A binder for this site on 3-deoxy-D-manno-octulosonate 8-phosphate phosphatase, from an unclassified Bacteroidota bacterium, had to satisfy two kinds of chemistry. An exposed strand edge offered backbone hydrogen bonds, while the neighbouring helix mixed greasy side chains with charged ones. All structures and binding effects described here were computed, and none is an experimental finding.

The target sequence: MLPVFNIPKTFDCRLLALDVDGVMTDGGMFVTSDQKEMKKFNTRDGMAMKIAARLGIEVGFISNGLMEELIGYRAEMIHVNRYYVGNDKKLPVLEGWCKELGIELSQVAYIGDDINDLDVIRKVGLSACPADATPAVKAEVDFVLRTKGGKGCVREFGEMLGWTR

The starting minibinder, 80 residues long: MEEEEEIDVEVVEELKELGLPVLDEKESPELFEKAKELIEEEGIKAKRAVLVKYGNVIFAIILEEDGDIIIHVLEKLEEQ

Structure prediction before any mutation:
Amino acid sequence: MLPVFNIPKTFDCRLLALDVDGVMTDGGMFVTSDQKEMKKFNTRDGMAMKIAARLGIEVGFISNGLMEELIGYRAEMIHVNRYYVGNDKKLPVLEGWCKELGIELSQVAYIGDDINDLDVIRKVGLSACPADATPAVKAEVDFVLRTKGGKGCVREFGEMLGWTR
Amino acid sequence: MEEEEEIDVEVVEELKELGLPVLDEKESPELFEKAKELIEEEGIKAKRAVLVKYGNVIFAIILEEDGDIIIHVLEKLEEQ
Repeated sequence: MLPVFNIPKTFDCRLLALDVDGVMTDGGMFVTSDQKEMKKFNTRDGMAMKIAARLGIEVGFISNGLMEELIGYRAEMIHVNRYYVGNDKKLPVLEGWCKELGIELSQVAYIGDDINDLDVIRKVGLSACPADATPAVKAEVDFVLRTKGGKGCVREFGEMLGWTR
Repeated sequence: MEEEEEIDVEVVEELKELGLPVLDEKESPELFEKAKELIEEEGIKAKRAVLVKYGNVIFAIILEEDGDIIIHVLEKLEEQ
């Protein structure tokens, strides 16, 4: 719990964008012998994203992973309206979402954990990473969370921003 | 009644809100056996497992004893 923290009073969050692996999961890659994947999610993160949505904050997943169907189903499970799975750089994807939503990158919060998140981290209004993110990401984000990826770090982030309803 | 109290409330709410078809073990015994074998092979500490169809994919949704949820692509069905 983060009852006291320094967040700019002027940050008007309209979109929470999230990396999946290493943020919503612990970063482990599980591929069965028939090339079907599995991912483990923390249910408290799911609730935190639902709370953000109830507050009118759009939520979206940006993944350079392999499992569009699984990620889409996770999005459906928790009523997340946006996700991207593919090999594109993440910043152009996020810029496209901002254009669709009529918002600026300064109104985006982002959680990422590895070097493929840095282009977004450098441009968004508020960035964070889990406790076990790579050193390069930790050096660039606004906040290093105390919780590891897959262990409730999205929930910790939401509570830090006051998303508790 | 007792089972409902043992289930993670967040997971139950997610499943109820989706309204997606949950597969019956009697109707799909081979898929359930496949999921059980996966759980054993991967050492998953499953509290509950549910199979759901989403589009042409069968997912195994596995609630772990520690409250985490595993989503696994159990089977991909042919579209045609």

The binder paired its third strand with target residues Glu37 to Phe41, and laid its sheet and first helix around target Tyr73. Each variant was built from the best design so far, the incumbent, and compared with it. Mutations always refer to the binder.

With Glu13→Asn, Glu42→Asp, His72→Asn and Lys76→Glu swapped in, the design was predicted to bind much like the start. In the third strand, Asn72 kept the histidine's hydrogen bond to the backbone of target Glu37 but left Thr32 and Lys36. Position 42 lost target Met38, position 76 lost its salt bridge to target Glu69, and position 13 remained out of contact. The lost contacts seemed dispensable, and the start remained the incumbent.

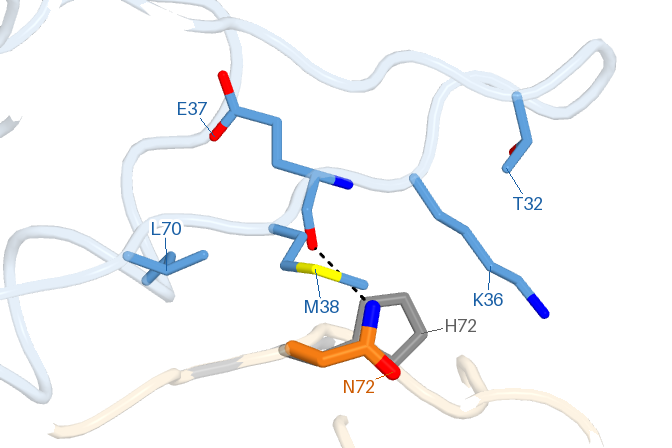
His72→Asn near target Thr32, Lys36, Glu37 and Met38, with the old side chain gray, the new one orange and target residues blue. Here and below, any dashes link polar atoms that lie close in one sampled model; some don't hold up in repeat predictions, and the text doesn't count them.

The Ile71→Val variant looked neither better nor worse in the model and was set aside. The shorter side chain no longer reached target Tyr73, Arg74 or Met77. It still lay against Phe41 and Leu70 and kept its backbone pairing with Lys39, which apparently sufficed.

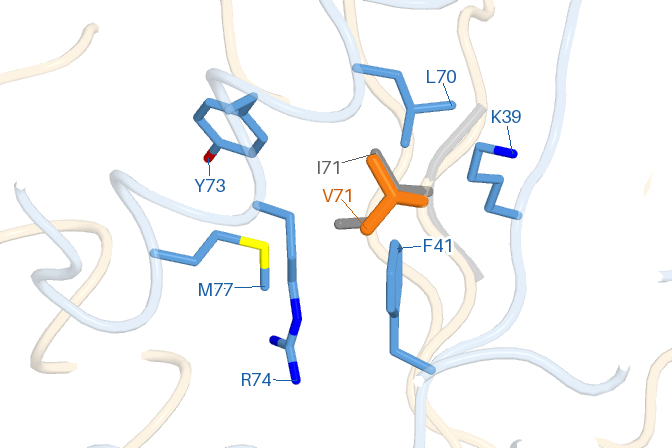
Ile71→Val among target Lys39, Phe41, Leu70, Tyr73, Arg74 and Met77.

For Gly55→Lys with His72→Gly, predicted binding improved, and this variant became the incumbent. Lys55, in a loop, only grazed target Tyr83. Gly72 gave up the histidine's packing and hydrogen bond, and binder Lys34 lost a salt bridge to target Asp34. These contacts did not explain the gain, and neither mutation could be credited alone.

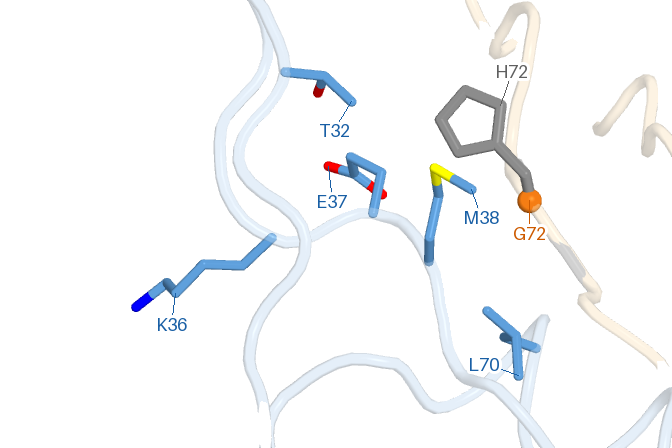
His72→Gly beside target Thr32, Lys36, Glu37 and Met38.

The model's guess was that Leu38→Tyr with Tyr54→His left binding unchanged, so the pair was not kept. Tyr38, in the second helix, covered target Thr32 and Met38 as leucine had. His54, in the first strand, stayed against target Tyr73, left Gly72 and formed a hydrogen bond to Glu76.

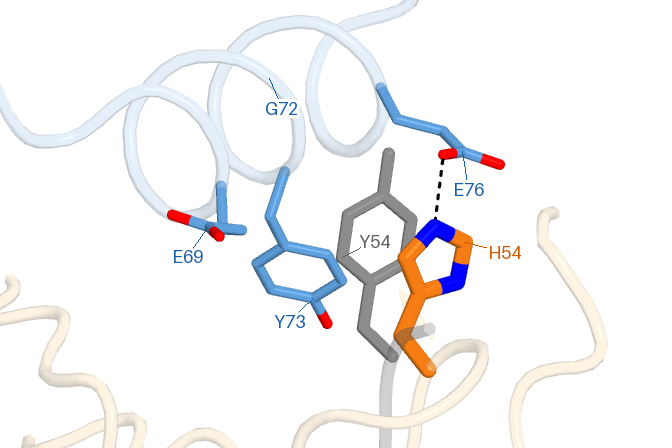
Tyr54→His near target Glu69, Gly72, Tyr73 and Glu76.

Against the target, Glu42→Asp alone was predicted to perform on par with the incumbent, which stayed. The glutamate had only brushed target Val31, Thr32 and Met38, whereas aspartate rested on Met38. Shortening an acid so loosely engaged seemed to matter little.

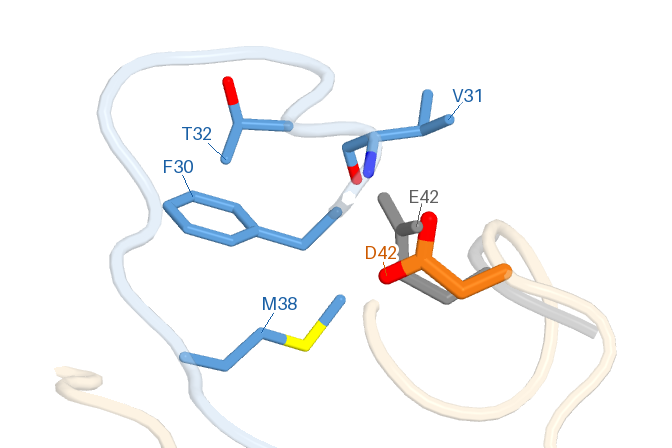
Glu42→Asp near target Phe30, Val31, Thr32 and Met38.

The bottom line on Ile44→Phe was no change in predicted binding, and it was dropped. This loop residue went from skimming target Met38 to lying against both Met38 and Phe30. An aromatic ring suits such neighbours, but the added contact brought no evident benefit.

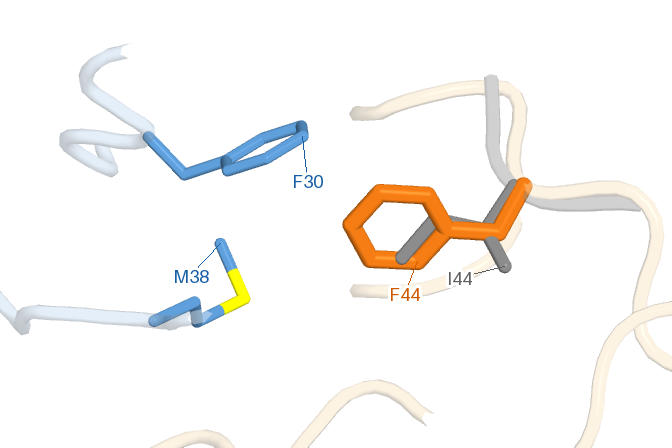
Ile44→Phe beside target Phe30 and Met38.

Swapping in Tyr54→His by itself gave a stronger predicted binder and a new incumbent. Histidine again kept target Tyr73 and hydrogen-bonded to Glu76, while binder Ile70 gained contact with target Phe30. A compact ring with a hydrogen-bond donor plausibly suited this spot between an aromatic residue and an acid. Tyr38 may have masked the benefit earlier, though its contacts did not show how.

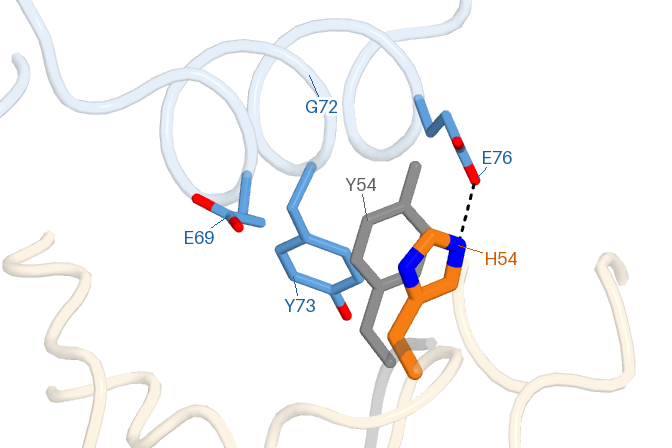
Tyr54→His with target Gly72, Tyr73 and Glu76 nearby.

The variant combining Val11→Ala, Glu41→Asp, Ile61→Arg and Glu64→Arg looked like a worse binder in the model and was discarded. Arg64 replaced a salt bridge to target Lys40 with neighbouring positive charges, a plausible penalty. However, Arg61, also in the second strand, lost target Tyr73, and Asp41 lost hydrogen bonds to target Ser33, so the cause remained open. Position 11 made no lasting contact either way.

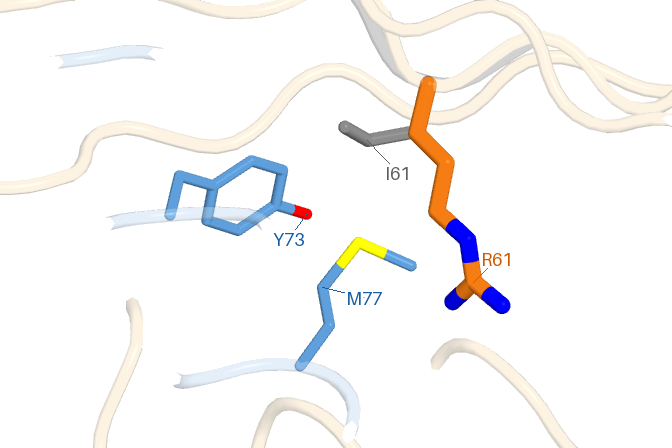
Ile61→Arg beside target Tyr73 and Met77.

With Glu14→Ile and Phe59→His, predicted binding was severely impaired, and the incumbent stood. Ile14, in the first helix, traded a salt bridge with target Lys50 for contact with Met77. In the second strand, Phe59 had spanned target Glu69, Leu70 and Tyr73, but the smaller, more polar histidine reached only Tyr73. Binder Val57 also lost target Glu69. Either mutation could have done the damage.

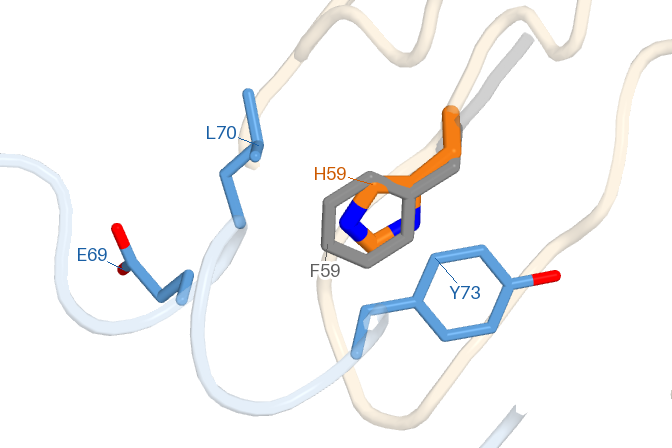
Phe59→His against target Glu69, Leu70 and Tyr73.

The computed guess for Ile7→Leu was unchanged binding, so it was not adopted. Isoleucine in the first helix had touched target Thr43, while leucine found no consistent partner. That contact apparently contributed little in this design.

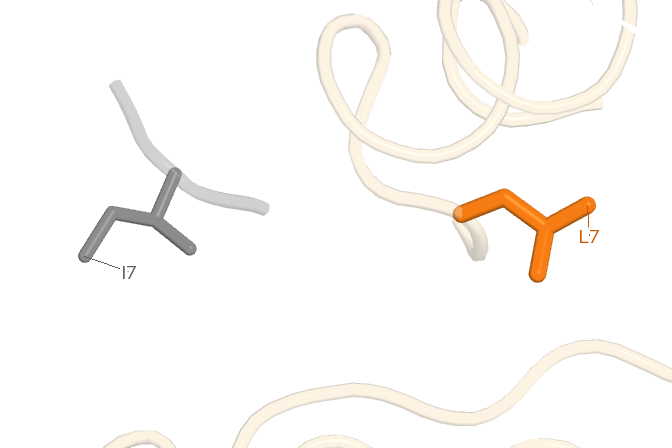
Ile7→Leu, with the old binder laid onto the new pose and no target residue close enough to draw.

The variant with Ile69→Arg and Lys76→Glu was predicted to perform far worse than the incumbent and was rejected. The model could not place it reliably, so its contacts were unknown. Ile69 had paired with the backbone of target Phe41 and rested on Thr43, and Lys76 had formed a salt bridge with target Glu37. Because Glu76 had been tolerated in the first variant, suspicion leaned toward the long, charged arginine, without proof.

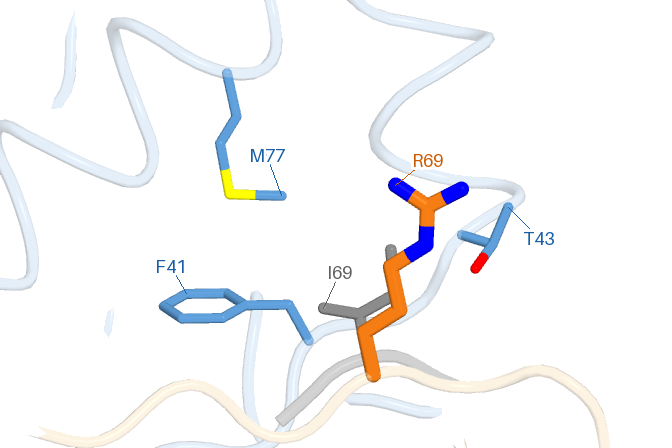
Ile69→Arg near target Phe41, Thr43 and Met77.

The verdict on Leu20→Phe, Val57→Ile, Phe59→Tyr and Ile69→Thr together was much poorer predicted binding, and none was kept. Again no trustworthy binding arrangement emerged. The original residues had touched target Tyr73, Glu69, Leu70 and Thr43. New hydroxyl groups at binder positions 59 and 69 might have been costly to bury, but no mutation was isolated.

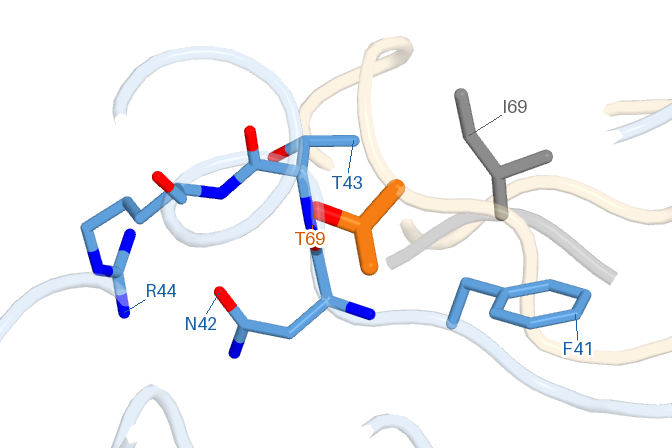
Ile69→Thr, with the variant laid onto the earlier design's pose, near target Phe41, Asn42, Thr43 and Arg44.

Swapping in Leu74→Glu produced a weaker predicted binder, which was discarded. Both side chains merely grazed target Lys36, and no salt bridge formed. Elsewhere, binder Val73 lost packing with target Glu37, Lys76 lost its salt bridge to that residue, and Val52 left target Tyr73. The new charge may have unsettled this end of the third strand.

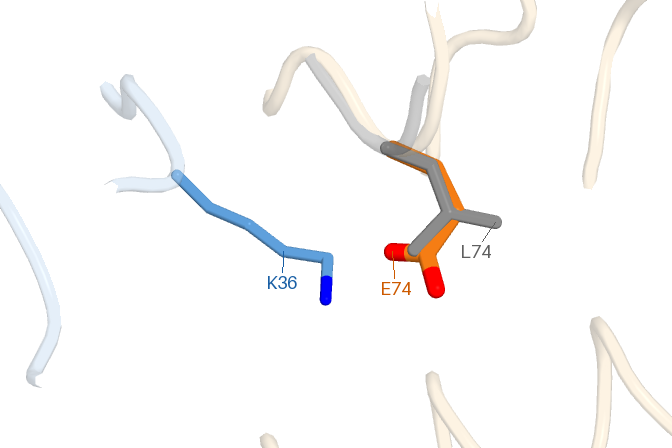
Leu74→Glu near target Lys36.

Leu20→Phe alone looked no better or worse than the incumbent in the model and was left out. The larger loop residue kept target Tyr73 and added Glu76. The ring evidently fitted, suggesting that it had not by itself caused the earlier collapse.

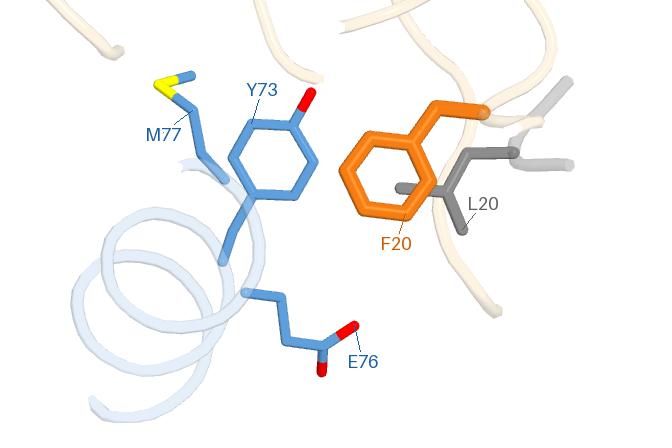
Leu20→Phe beside target Tyr73, Glu76 and Met77.

For Leu15→Ile, predicted binding was unchanged, as was the incumbent. Leucine in the first helix had made only glancing contact with target Tyr73 and Met77, and isoleucine just brushed Tyr73. Exchanging similar side chains at this fringe probably altered little.

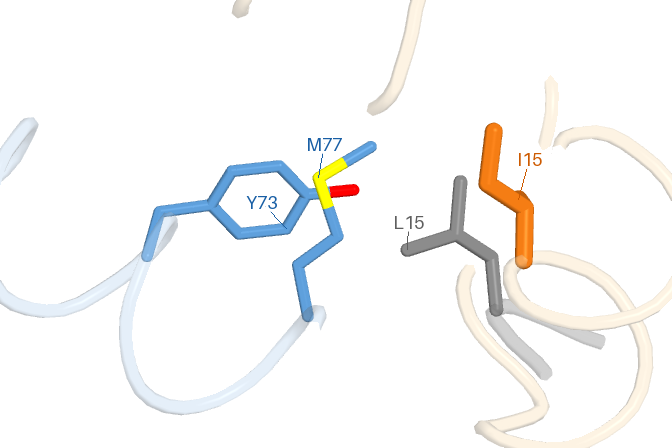
Leu15→Ile near target Tyr73 and Met77.

The model's guess was that Ile61→Asn strengthened binding greatly, making it the incumbent. Isoleucine had lain against target Tyr73 and Met77, whereas asparagine left Met77 and both packed against and hydrogen-bonded to Tyr73. Tyrosine carries a polar hydroxyl on a greasy ring, and a short amide plausibly served it better than a hydrocarbon or the long arginine tried earlier. The gain came despite binder Leu20 losing target Tyr73 and Ile71 losing Met77.

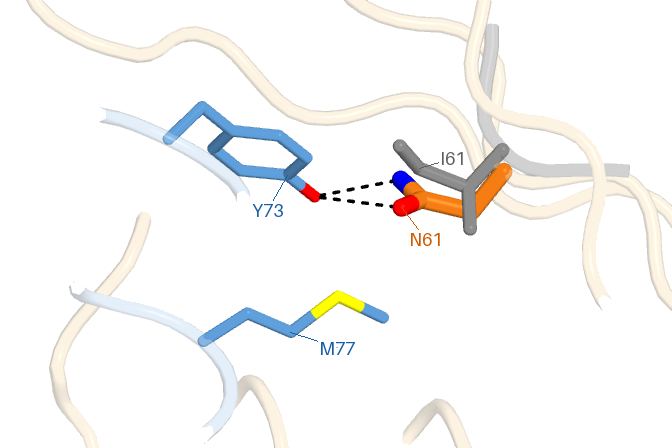
Ile61→Asn beside target Tyr73 and Met77.

The variant with Ile7→Leu, Leu15→Ile, Glu37→Lys and Ile69→Val was predicted to perform far better than the incumbent and replaced it. Val69 kept its backbone bond to target Phe41 but shed its side-chain packing. Leu7 now met target Thr43 and Arg44, and binder Glu10 reached Thr43 and Met47 and formed a salt bridge with Lys50. Ile15 only skimmed target Met77, and Lys37 had no regular partner. The smaller valine may have let the first helix settle closer, but although Leu7 and Ile15 had each been neutral earlier, the credit belonged to the group.

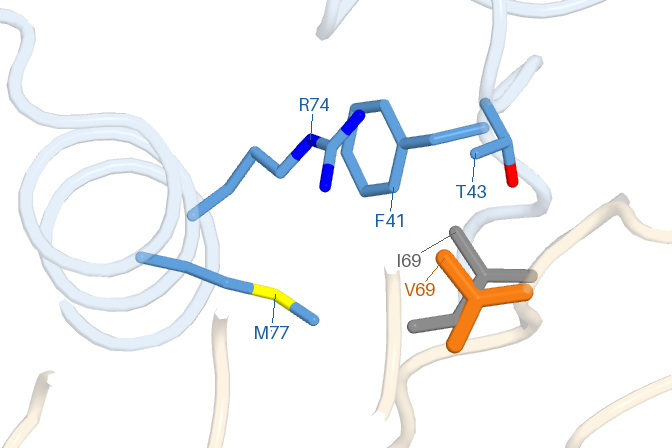
Ile69→Val among target Phe41, Thr43, Arg74 and Met77.

The bottom line on Met1→Phe, Glu42→Phe, Phe59→Leu and Val73→Phe was poorer predicted binding, and the incumbent held. Glu42 had by now acquired a hydrogen bond to target Thr32 and a salt bridge to Lys36, which phenylalanine exchanged for packing alone. Leu59 lost target Glu69 and Leu70. Phe73 lost its backbone pairing with target Glu37, touching Lys36 and Met67 instead, while position 1 stayed out of contact. Any of these losses could have contributed.

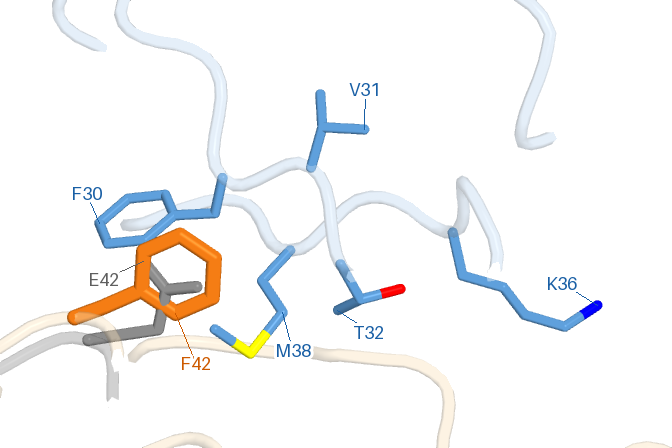
Glu42→Phe near target Phe30, Thr32, Lys36 and Met38.

The best design carried Ile7→Leu, Leu15→Ile, Glu37→Lys, Tyr54→His, Gly55→Lys, Ile61→Asn, Ile69→Val and His72→Gly. It was predicted to bind far better than the start, with a confidently modelled interface.

Its sequence: MEEEEELDVEVVEEIKELGLPVLDEKESPELFEKAKKLIEEEGIKAKRAVLVKHKNVIFANILEEDGDVIIGVLEKLEEQ

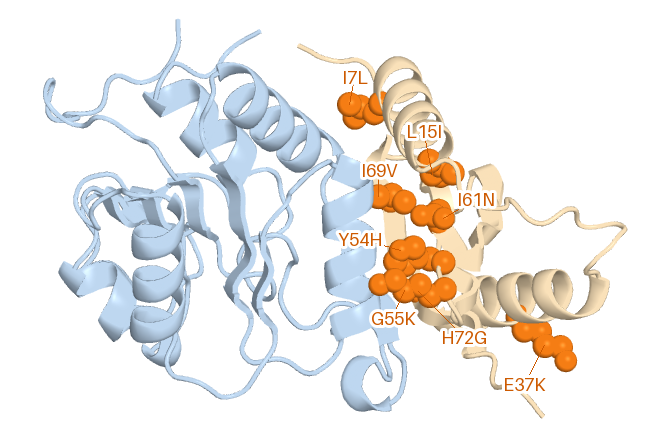
The final complex, with the target pale blue, the binder pale orange and side chains that differ from the start as orange spheres.

The predictions favored a binder that paired positions 69, 71 and 73 with the backbone of target Phe41, Lys39 and Glu37, using modest, branched hydrophobic side chains. Around target Tyr73, they favored nonpolar cover from Leu18, Val52 and Phe59, together with compact hydrogen-bonding residues. The best-supported choices, each tested alone, were Asn61 for target Tyr73 and His54 for target Glu76. Complementary charges ringed this core: binder Glu10 and Glu14 faced target Lys50, Glu64 faced Lys40, and Glu41 and Glu42 faced Lys36.

The predictions argued against an acid at binder position 74. Less certainly, since these mutations came in groups, they disfavored replacing Phe59, placing charged or polar residues at 69, enlarging 73, or removing the acids that faced target lysines. Extra aromatic bulk at positions 20 and 44 added contacts without improving predicted binding.